Designing a minibinder against a putative cytochrome c oxidase copper chaperone

A leucine lies near the end of a helix in this target, with acidic residues on either side of it. The protein is a putative cytochrome c oxidase copper chaperone from Sar, and the sequence used may be only one domain of it. All structures and binding effects described here were computed, and none is an experimental result.

Target sequence: MGSQASTPASTTLPAEQPGSTSSCSKRVNAAGKRICCVCTETKAARDECILLNGEEKCKNFIDAHNQCLRSEGFDVQ

Starting binder, 87 residues: HLSRAQQIRIVRTLRRNLRALKRRYEDQQIIGLIDELVRMLDRLDRAGGFDAAARIAVARARKAGMSPENKIPAQVIIRAIRARANQ

Structure prediction before any mutation:
């Protein structure tokens, strides 16, 4: 006596596309935070110093912002 | 109250400093705004008013729909212009 097998296999297409929003202006860290959205206080201080005094007089502000970005997981100089 | 020579010196200083600031940004909308400001500073020595540059920068940022964190350079530029104009 043959047994009956009647379960038709459905077509299964795993259509997964990885998110591909990689652009230089939208760098994100491993936690998913965008570079433009972290360290905004040190960024404002750096930018104000550069505009008022010139980049060469603002090394401490530039370094402070870069250190903040590094603590947030961004690879900066 | 600034002389024309003082205004031209401030324009040249701000233009140089804006170009240095542009190198810190990768967002093309911010870079484009800075380039517009540089071009406007090039014309400002003939128009004579720093308030025009500040108003255009704010209007451009609002028209582009920029978030507050992307507006920080424009607000910093406006403060710098006002601070030097008040010296």
């Amino acid at each position: 006596m043959g047994s009956q097998a009647s379960t038709p296999a459905s077509t299964t297409l795993p259509a997964e596309q990885p998110g591909s929003t990689s652009s230089c202006s939208k760098r994100v860290n491993a936690a998913g935070k965008r570079i433009c959205c972290v360290c905004t206080e040190t960024k404002a201080a750096r930018d104000e110093c550069i505009l008022l005094n010139g980049e060469e007089k603002c090394k401490n502000f530039i370094d402070a912002h870069n250190q903040c970005l590094r603590s947030e997981g961004f690879d900066v100089q | 109250h600034l002389s024309r020579a003082q205004q031209i010196r401030i324009v040249r200083t701000l233009r140089r400093n804006l170009r240095a600031l542009k190198r810190r940004y990768e967002d093309q909308q911010i870079i484009g705004l800075i380039d517009e400001l540089v071009r406007m500073l090039d014309r400002l020595d003939r128009a004579g008013g720093f308030d025009a540059a500040a108003r255009i920068a704010v209007a451009r940022a609002r028209k582009a729909g920029m978030s507050p964190e992307n507006k920080i350079p424009a607000q910093v530029i406006i403060r710098a212009i006002r601070a030097r104009a008040n010296q």

That leucine is the target's Leu51. The starting binder's first helix placed Asn17, Leu18 and Leu21 against it, with Asn17 also hydrogen bonding to the backbone of target Ile50 and Leu51. Binder Arg24, Tyr25 and Arg79 met the target's Glu55, Asp47 and Glu48, respectively. This binder was the first baseline, the best design so far, on which changes were made and compared.

The first design, L21M + E69D + N70P, underperformed in silico. In the binder's first helix, Leu21 had rested against target Asp47, Ile50 and Leu51, whereas methionine kept only Asp47 and the pose moved. Positions 69 and 70, in the fourth helix, had no stable contact before or after. Lost hydrophobic packing is a plausible cause, though the changes were not separated.

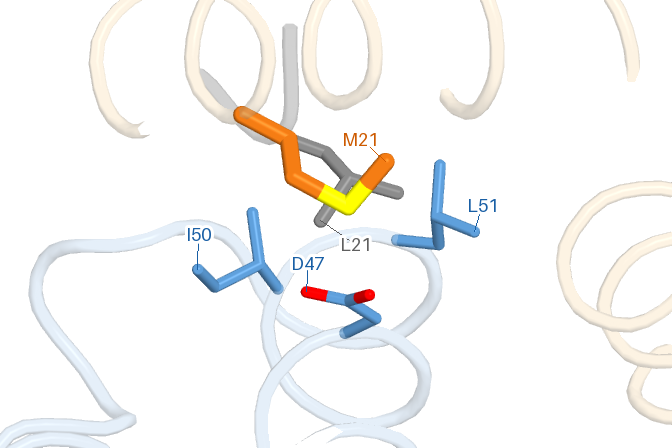
L21M beside target Asp47, Ile50 and Leu51, with the old side chain gray, the new one orange and target residues blue. Only one of the repeated predictions is pictured each time, with dashes for its possible hydrogen bonds; the discussion ignores those that don't recur across predictions.

With R24Y + Q29E + E69L, predicted binding was improved, and this design became the baseline. Binder Arg24 had lain against target Arg46 and Ile62 and formed a salt bridge with Glu55. Tyrosine kept those neighbors, hydrogen bonded to Glu55 and added packing on Ile50. Binder Glu29 only grazed the target and Leu69 made no lasting contact. The pose also shifted, pairing binder Arg16 with target Glu56 and binder Ile78 with Glu48, so the gain could not be assigned to one change.

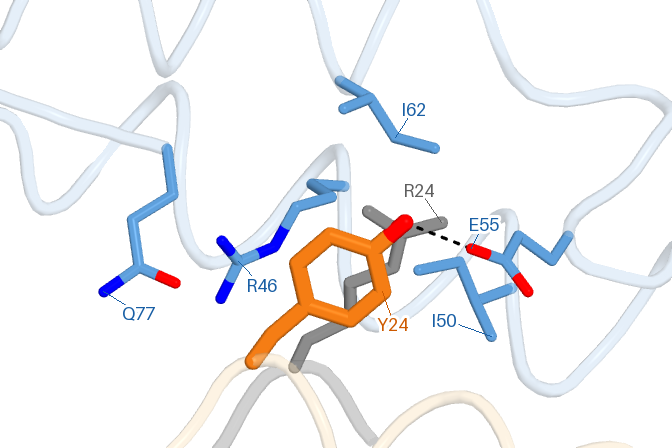
R24Y among target Arg46, Ile50, Glu55 and Ile62.

A61S left predicted binding essentially unchanged and was not kept. Neither side chain at this third-helix position engaged the target. The new contacts of binder Arg16 and Ile78 disappeared, suggesting that they contributed little.

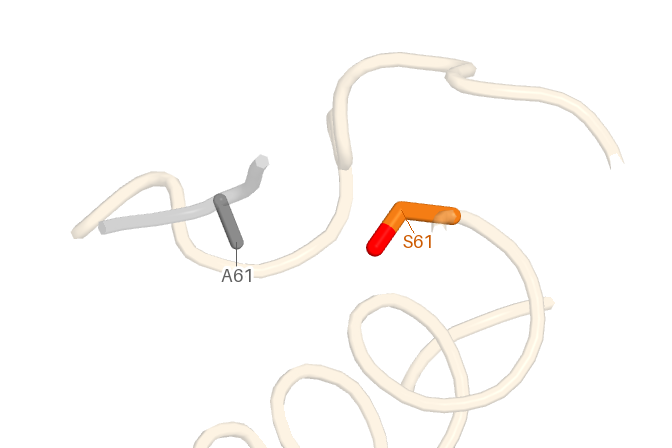
A61S, with the old binder superimposed on the new pose and no target residue near enough to draw.

The design with R16F + Y25W + A74L was less likely to bind, by the model. Tyr25, in the loop after the binder's first helix, had hydrogen bonded to target Asp47, while tryptophan lay against Lys43 instead. Binder Phe16 could not keep the salt bridge to Glu56, and Leu74 lost alanine's contact with Leu52. In the altered pose, binder Leu21 also left target Leu51. Any of these losses may have mattered.

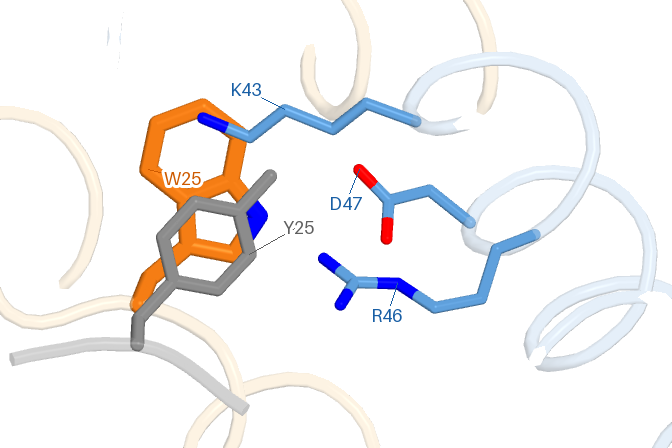
Y25W near target Lys43, Arg46 and Asp47.

L21R alone sharply reduced predicted binding. The model no longer placed the binder with confidence, so no new contacts could be read. Arginine might seem a good partner for target Asp47, but the leucine had also covered Ile50 and Leu51, and a long, charged side chain probably suited that nonpolar patch poorly.

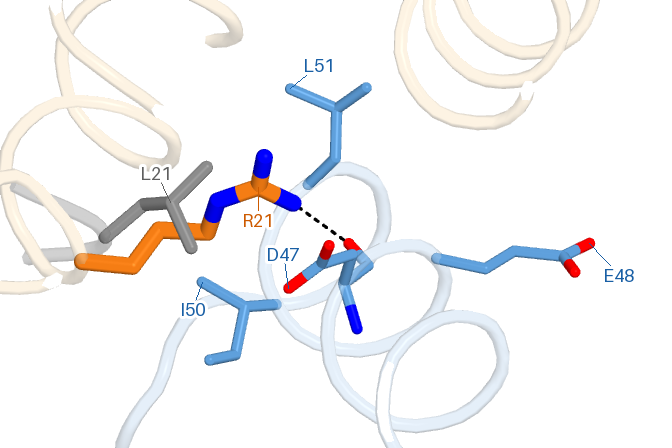
L21R with target Asp47, Glu48, Ile50 and Leu51.

D42S + L69E + R84Y outperformed the baseline in silico and replaced it. In the binder's fourth helix, Arg84 had by then no stable contact. Tyrosine packed on target Leu52 and hydrogen bonded to the backbone of Leu51, a natural fit for a ring with a polar tip. Binder position 42 stayed out of the interface, and the restored Glu69 brushed target Ser25, Lys26 and Cys36. A shift in pose brought binder Ile72 onto Thr40, Lys43 and Ala44 and took Ile78 off Glu48 and Leu51. Tyr84 was a likely contributor, but was not tested alone.

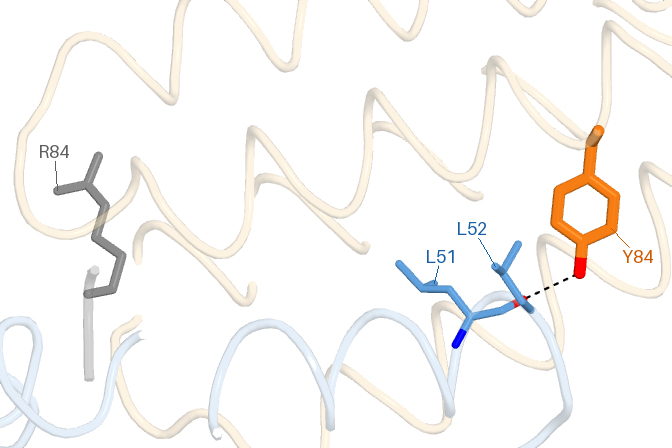
R84Y beside target Leu51 and Leu52, with the old binder superimposed on the new pose.

Predicted binding held steady with A83V. Valine in the binder's fourth helix packed on target Leu52, which alanine had only skimmed. The added contact brought no clear benefit, and Ala83 stayed.

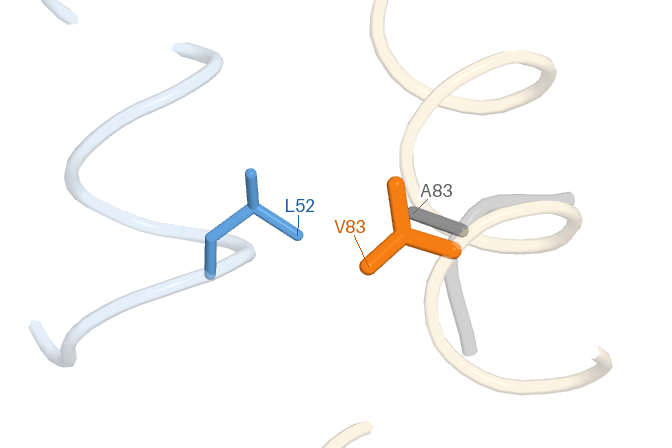
A83V next to target Leu52.

A20N + L21A + R79N underperformed by a wide margin in silico. Binder Ala21 scarcely reached target Ile50 and Leu51, Asn20 loosened the contact with Glu55, and Asn79 gave up the salt bridge to Glu48. Binder Asn17 also lost its packing and backbone hydrogen bond at Ile50. Hydrophobic and polar contacts failed together, so their shares in the decline were unknown.

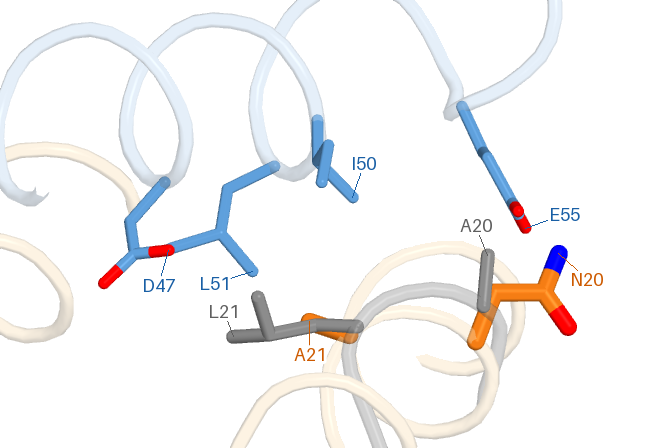
L21A and A20N facing target Asp47, Ile50, Leu51 and Glu55.

For E69D + P73V + V76L, all in the binder's fourth helix, predicted binding was reduced. Asp69 gained a salt bridge to target Arg34 and packed on Cys36 and Cys37, and Val73 grazed Lys43 where proline had grazed Asp47. Val76 had fitted against Ala44, Asp47 and Glu48, but leucine kept only Ala44, and binder Ile72 lost its packing. The longer side chain at 76 may have disturbed the seating of the helix.

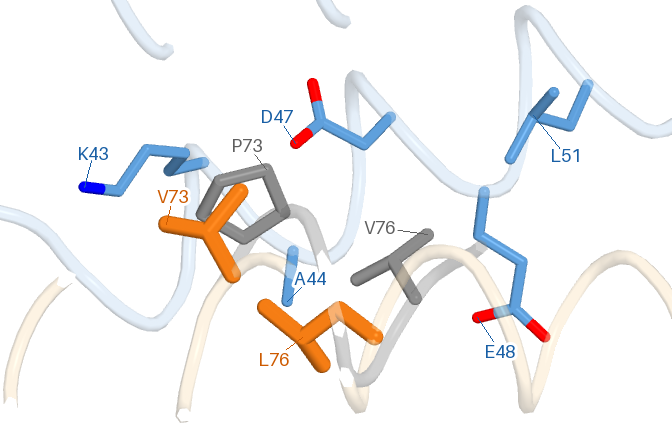
V76L and P73V along target Lys43, Ala44, Asp47 and Glu48.

The reversion Y24R made no appreciable difference to predicted binding, and tyrosine was retained. Binder Arg24 packed on target Arg46, Ile50 and Ile62 and replaced the hydrogen bond to Glu55 with a salt bridge, although binder Leu21 slipped off Ile50. Both side chains offer a long body and a hydrogen bond donor, which may explain the tie. It also cautioned against crediting tyrosine alone for the earlier gain.

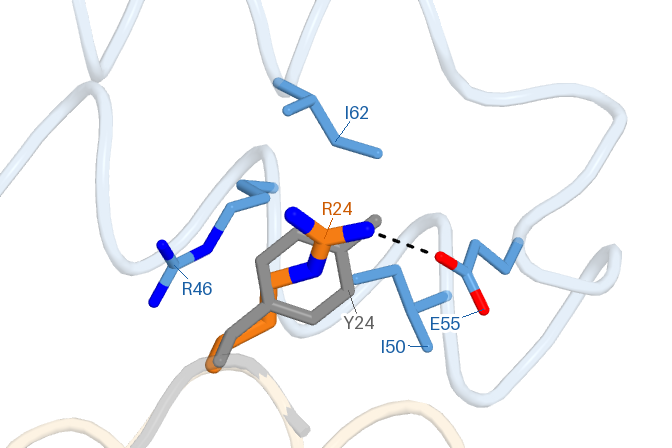
Y24R among target Arg46, Ile50, Glu55 and Ile62.

R55L made the binder more likely to bind, by the model, and gave the new baseline. Neither residue at this position in the binder's third helix had a stable target contact. Elsewhere, binder Tyr84 gained packing on target Leu51, while Ile77 left Leu51 and Ile72 left Lys43 and Ala44. The contacts did not clearly explain the gain, which may have come through the binder's own fold.

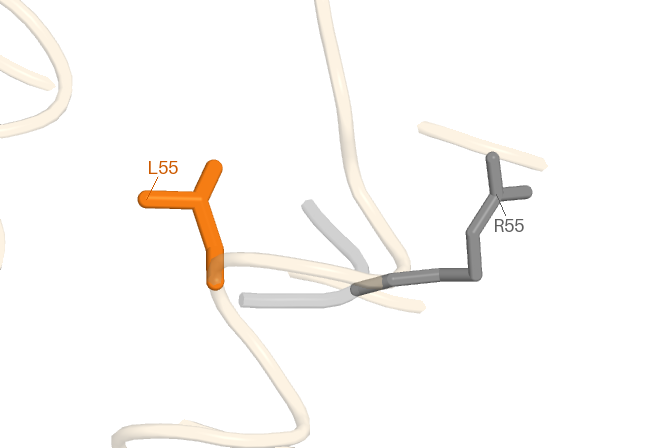
R55L, with the old binder superimposed on the new pose and no target residue within drawing range.

With S67H, predicted binding was about the same. This binder loop position formed no persistent contact as either residue, and serine remained.

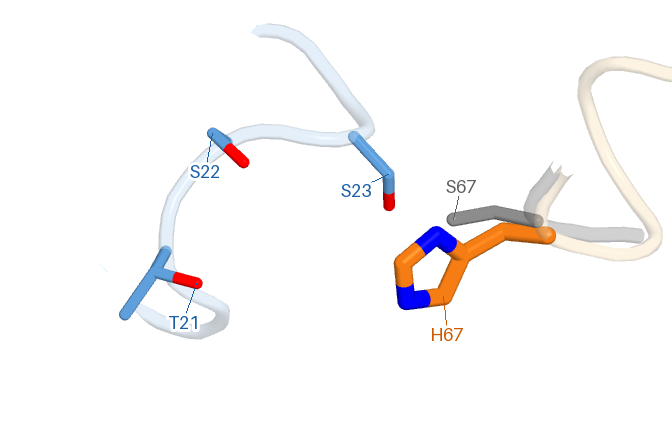
S67H near target Thr21, Ser22 and Ser23.

A20M performed on a par with the baseline in silico and was set aside. Methionine in the binder's first helix reached target Gly54 as well as alanine's partner, Glu55. As the pose moved, binder Ile77 regained Leu51 and Asn17 stopped packing on Ile50, so gains and losses may have cancelled.

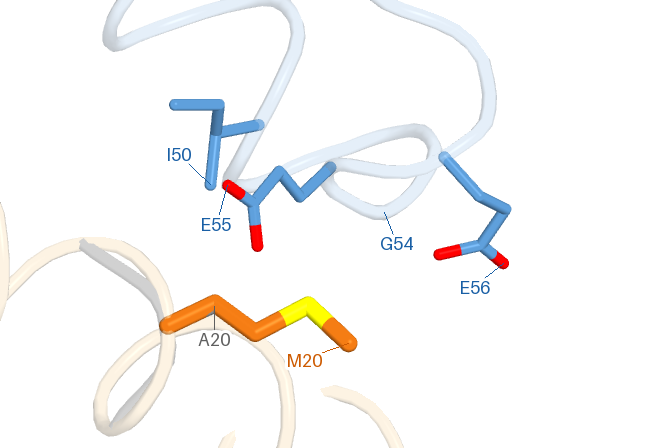
A20M beside target Ile50, Gly54 and Glu55, with the old binder superimposed on the new pose.

R16D + L21Y + R23L, all in the binder's first helix, lowered predicted binding. Tyr21 hydrogen bonded to target Asp47 and kept Leu51 but lost Ile50. Leu23 gave up the salt bridge that Arg23 made to Glu55 in this baseline, and position 16 was out of contact either way. Binder Asn17, Ala20 and Tyr24 all shed packing, which new contacts on target Lys43 and Leu52 apparently did not offset.

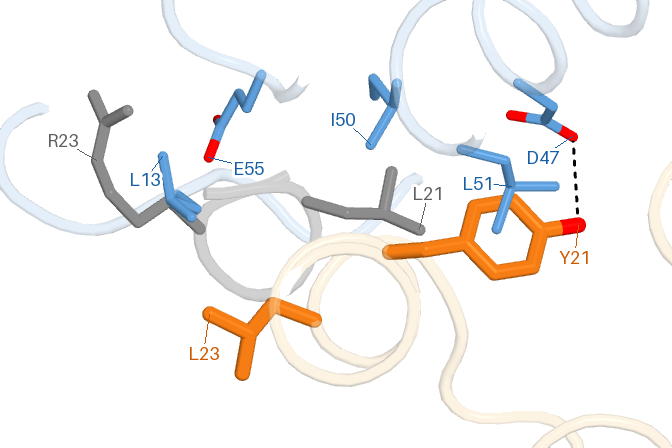
L21Y and R23L with target Asp47, Ile50, Leu51 and Glu55.

The design carrying R23Q + P68V + Y84D was far less likely to bind, by the model. Binder Gln23 lost the salt bridge to target Glu55, and Asp84 kept none of tyrosine's hold on Leu51 and Leu52. Binder position 68 remained out of contact, and the pose changed. A short carboxylate can neither cover leucines nor donate a hydrogen bond, making Y84D a reasonable suspect, though the other changes may have contributed.

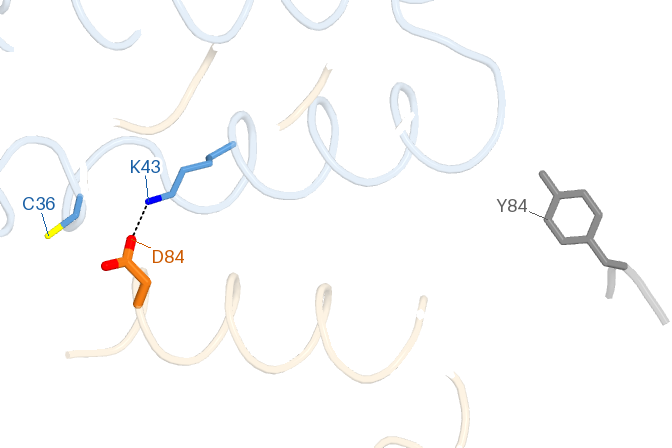
Y84D with target Cys36 and Lys43, the old binder superimposed on the new pose.

Y24D + Y25N + E69F underperformed in silico. Binder Asp24 made a hydrogen bond to target Arg46 involving the backbone, but lost the ring's packing and put a negative charge near Glu55. Binder Asn25 bonded to Lys43 in place of Asp47. Phe69 packed on Cys37 and Thr40, giving up the salt bridge to Arg34 that Glu69 made in this baseline. Charge repulsion and lost packing probably outweighed the new hydrogen bonds, including those from binder Glu26 and Asp27 to target Ser25.

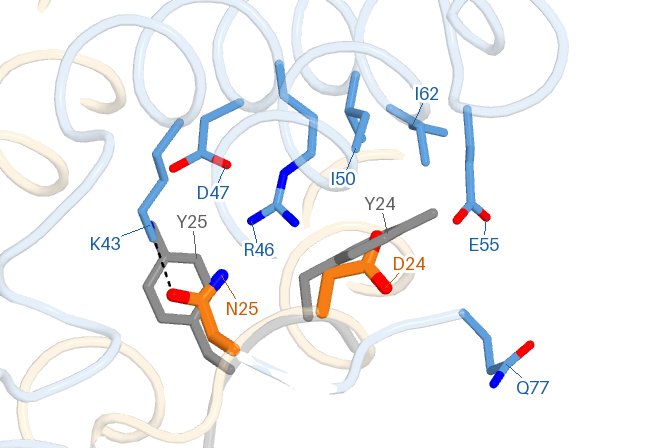
Y24D and Y25N near target Lys43, Arg46, Asp47, Ile50 and Glu55.

The best design overall was the baseline established by R55L, carrying R24Y + Q29E + D42S + R55L + R84Y relative to the start. Its predicted binding was greatly improved over the starting binder, and its interface was modelled with confidence.

Final binder: HLSRAQQIRIVRTLRRNLRALKRYYEDQEIIGLIDELVRMLSRLDRAGGFDAAALIAVARARKAGMSPENKIPAQVIIRAIRAYANQ

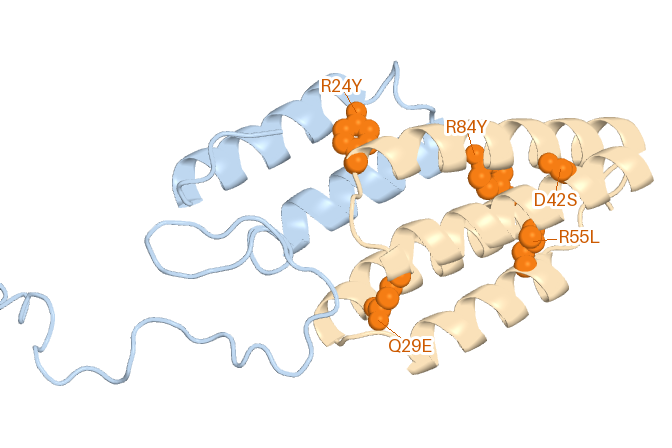
The final complex, with the target pale blue, the binder pale orange and side chains that differ from the start as orange spheres.

The predictions favored a binder that covers the target's Ile50, Leu51 and Leu52 and offers hydrogen bond donors or positive charges to the surrounding acids. Leucine at binder position 21 had the firmest support, since every design replacing it fared worse, although only arginine was tested alone. Asn17 and Tyr84 bonded to the target backbone at this patch, and Leu18 and Ala80 added packing. Position 24 accepted tyrosine or arginine, both able to pack and reach target Glu55. With less direct evidence, the model favored keeping binder Tyr25 at target Asp47, Arg23 at Glu55, Arg79 at Glu48 and a compact Val76 against Ala44, along with Leu55 away from the interface. Extra bulk at binder positions 20 and 83 offered no predicted gain. The choices to avoid were arginine at 21 and, judging from combined changes, a tiny side chain there or aspartate at 24 or 84.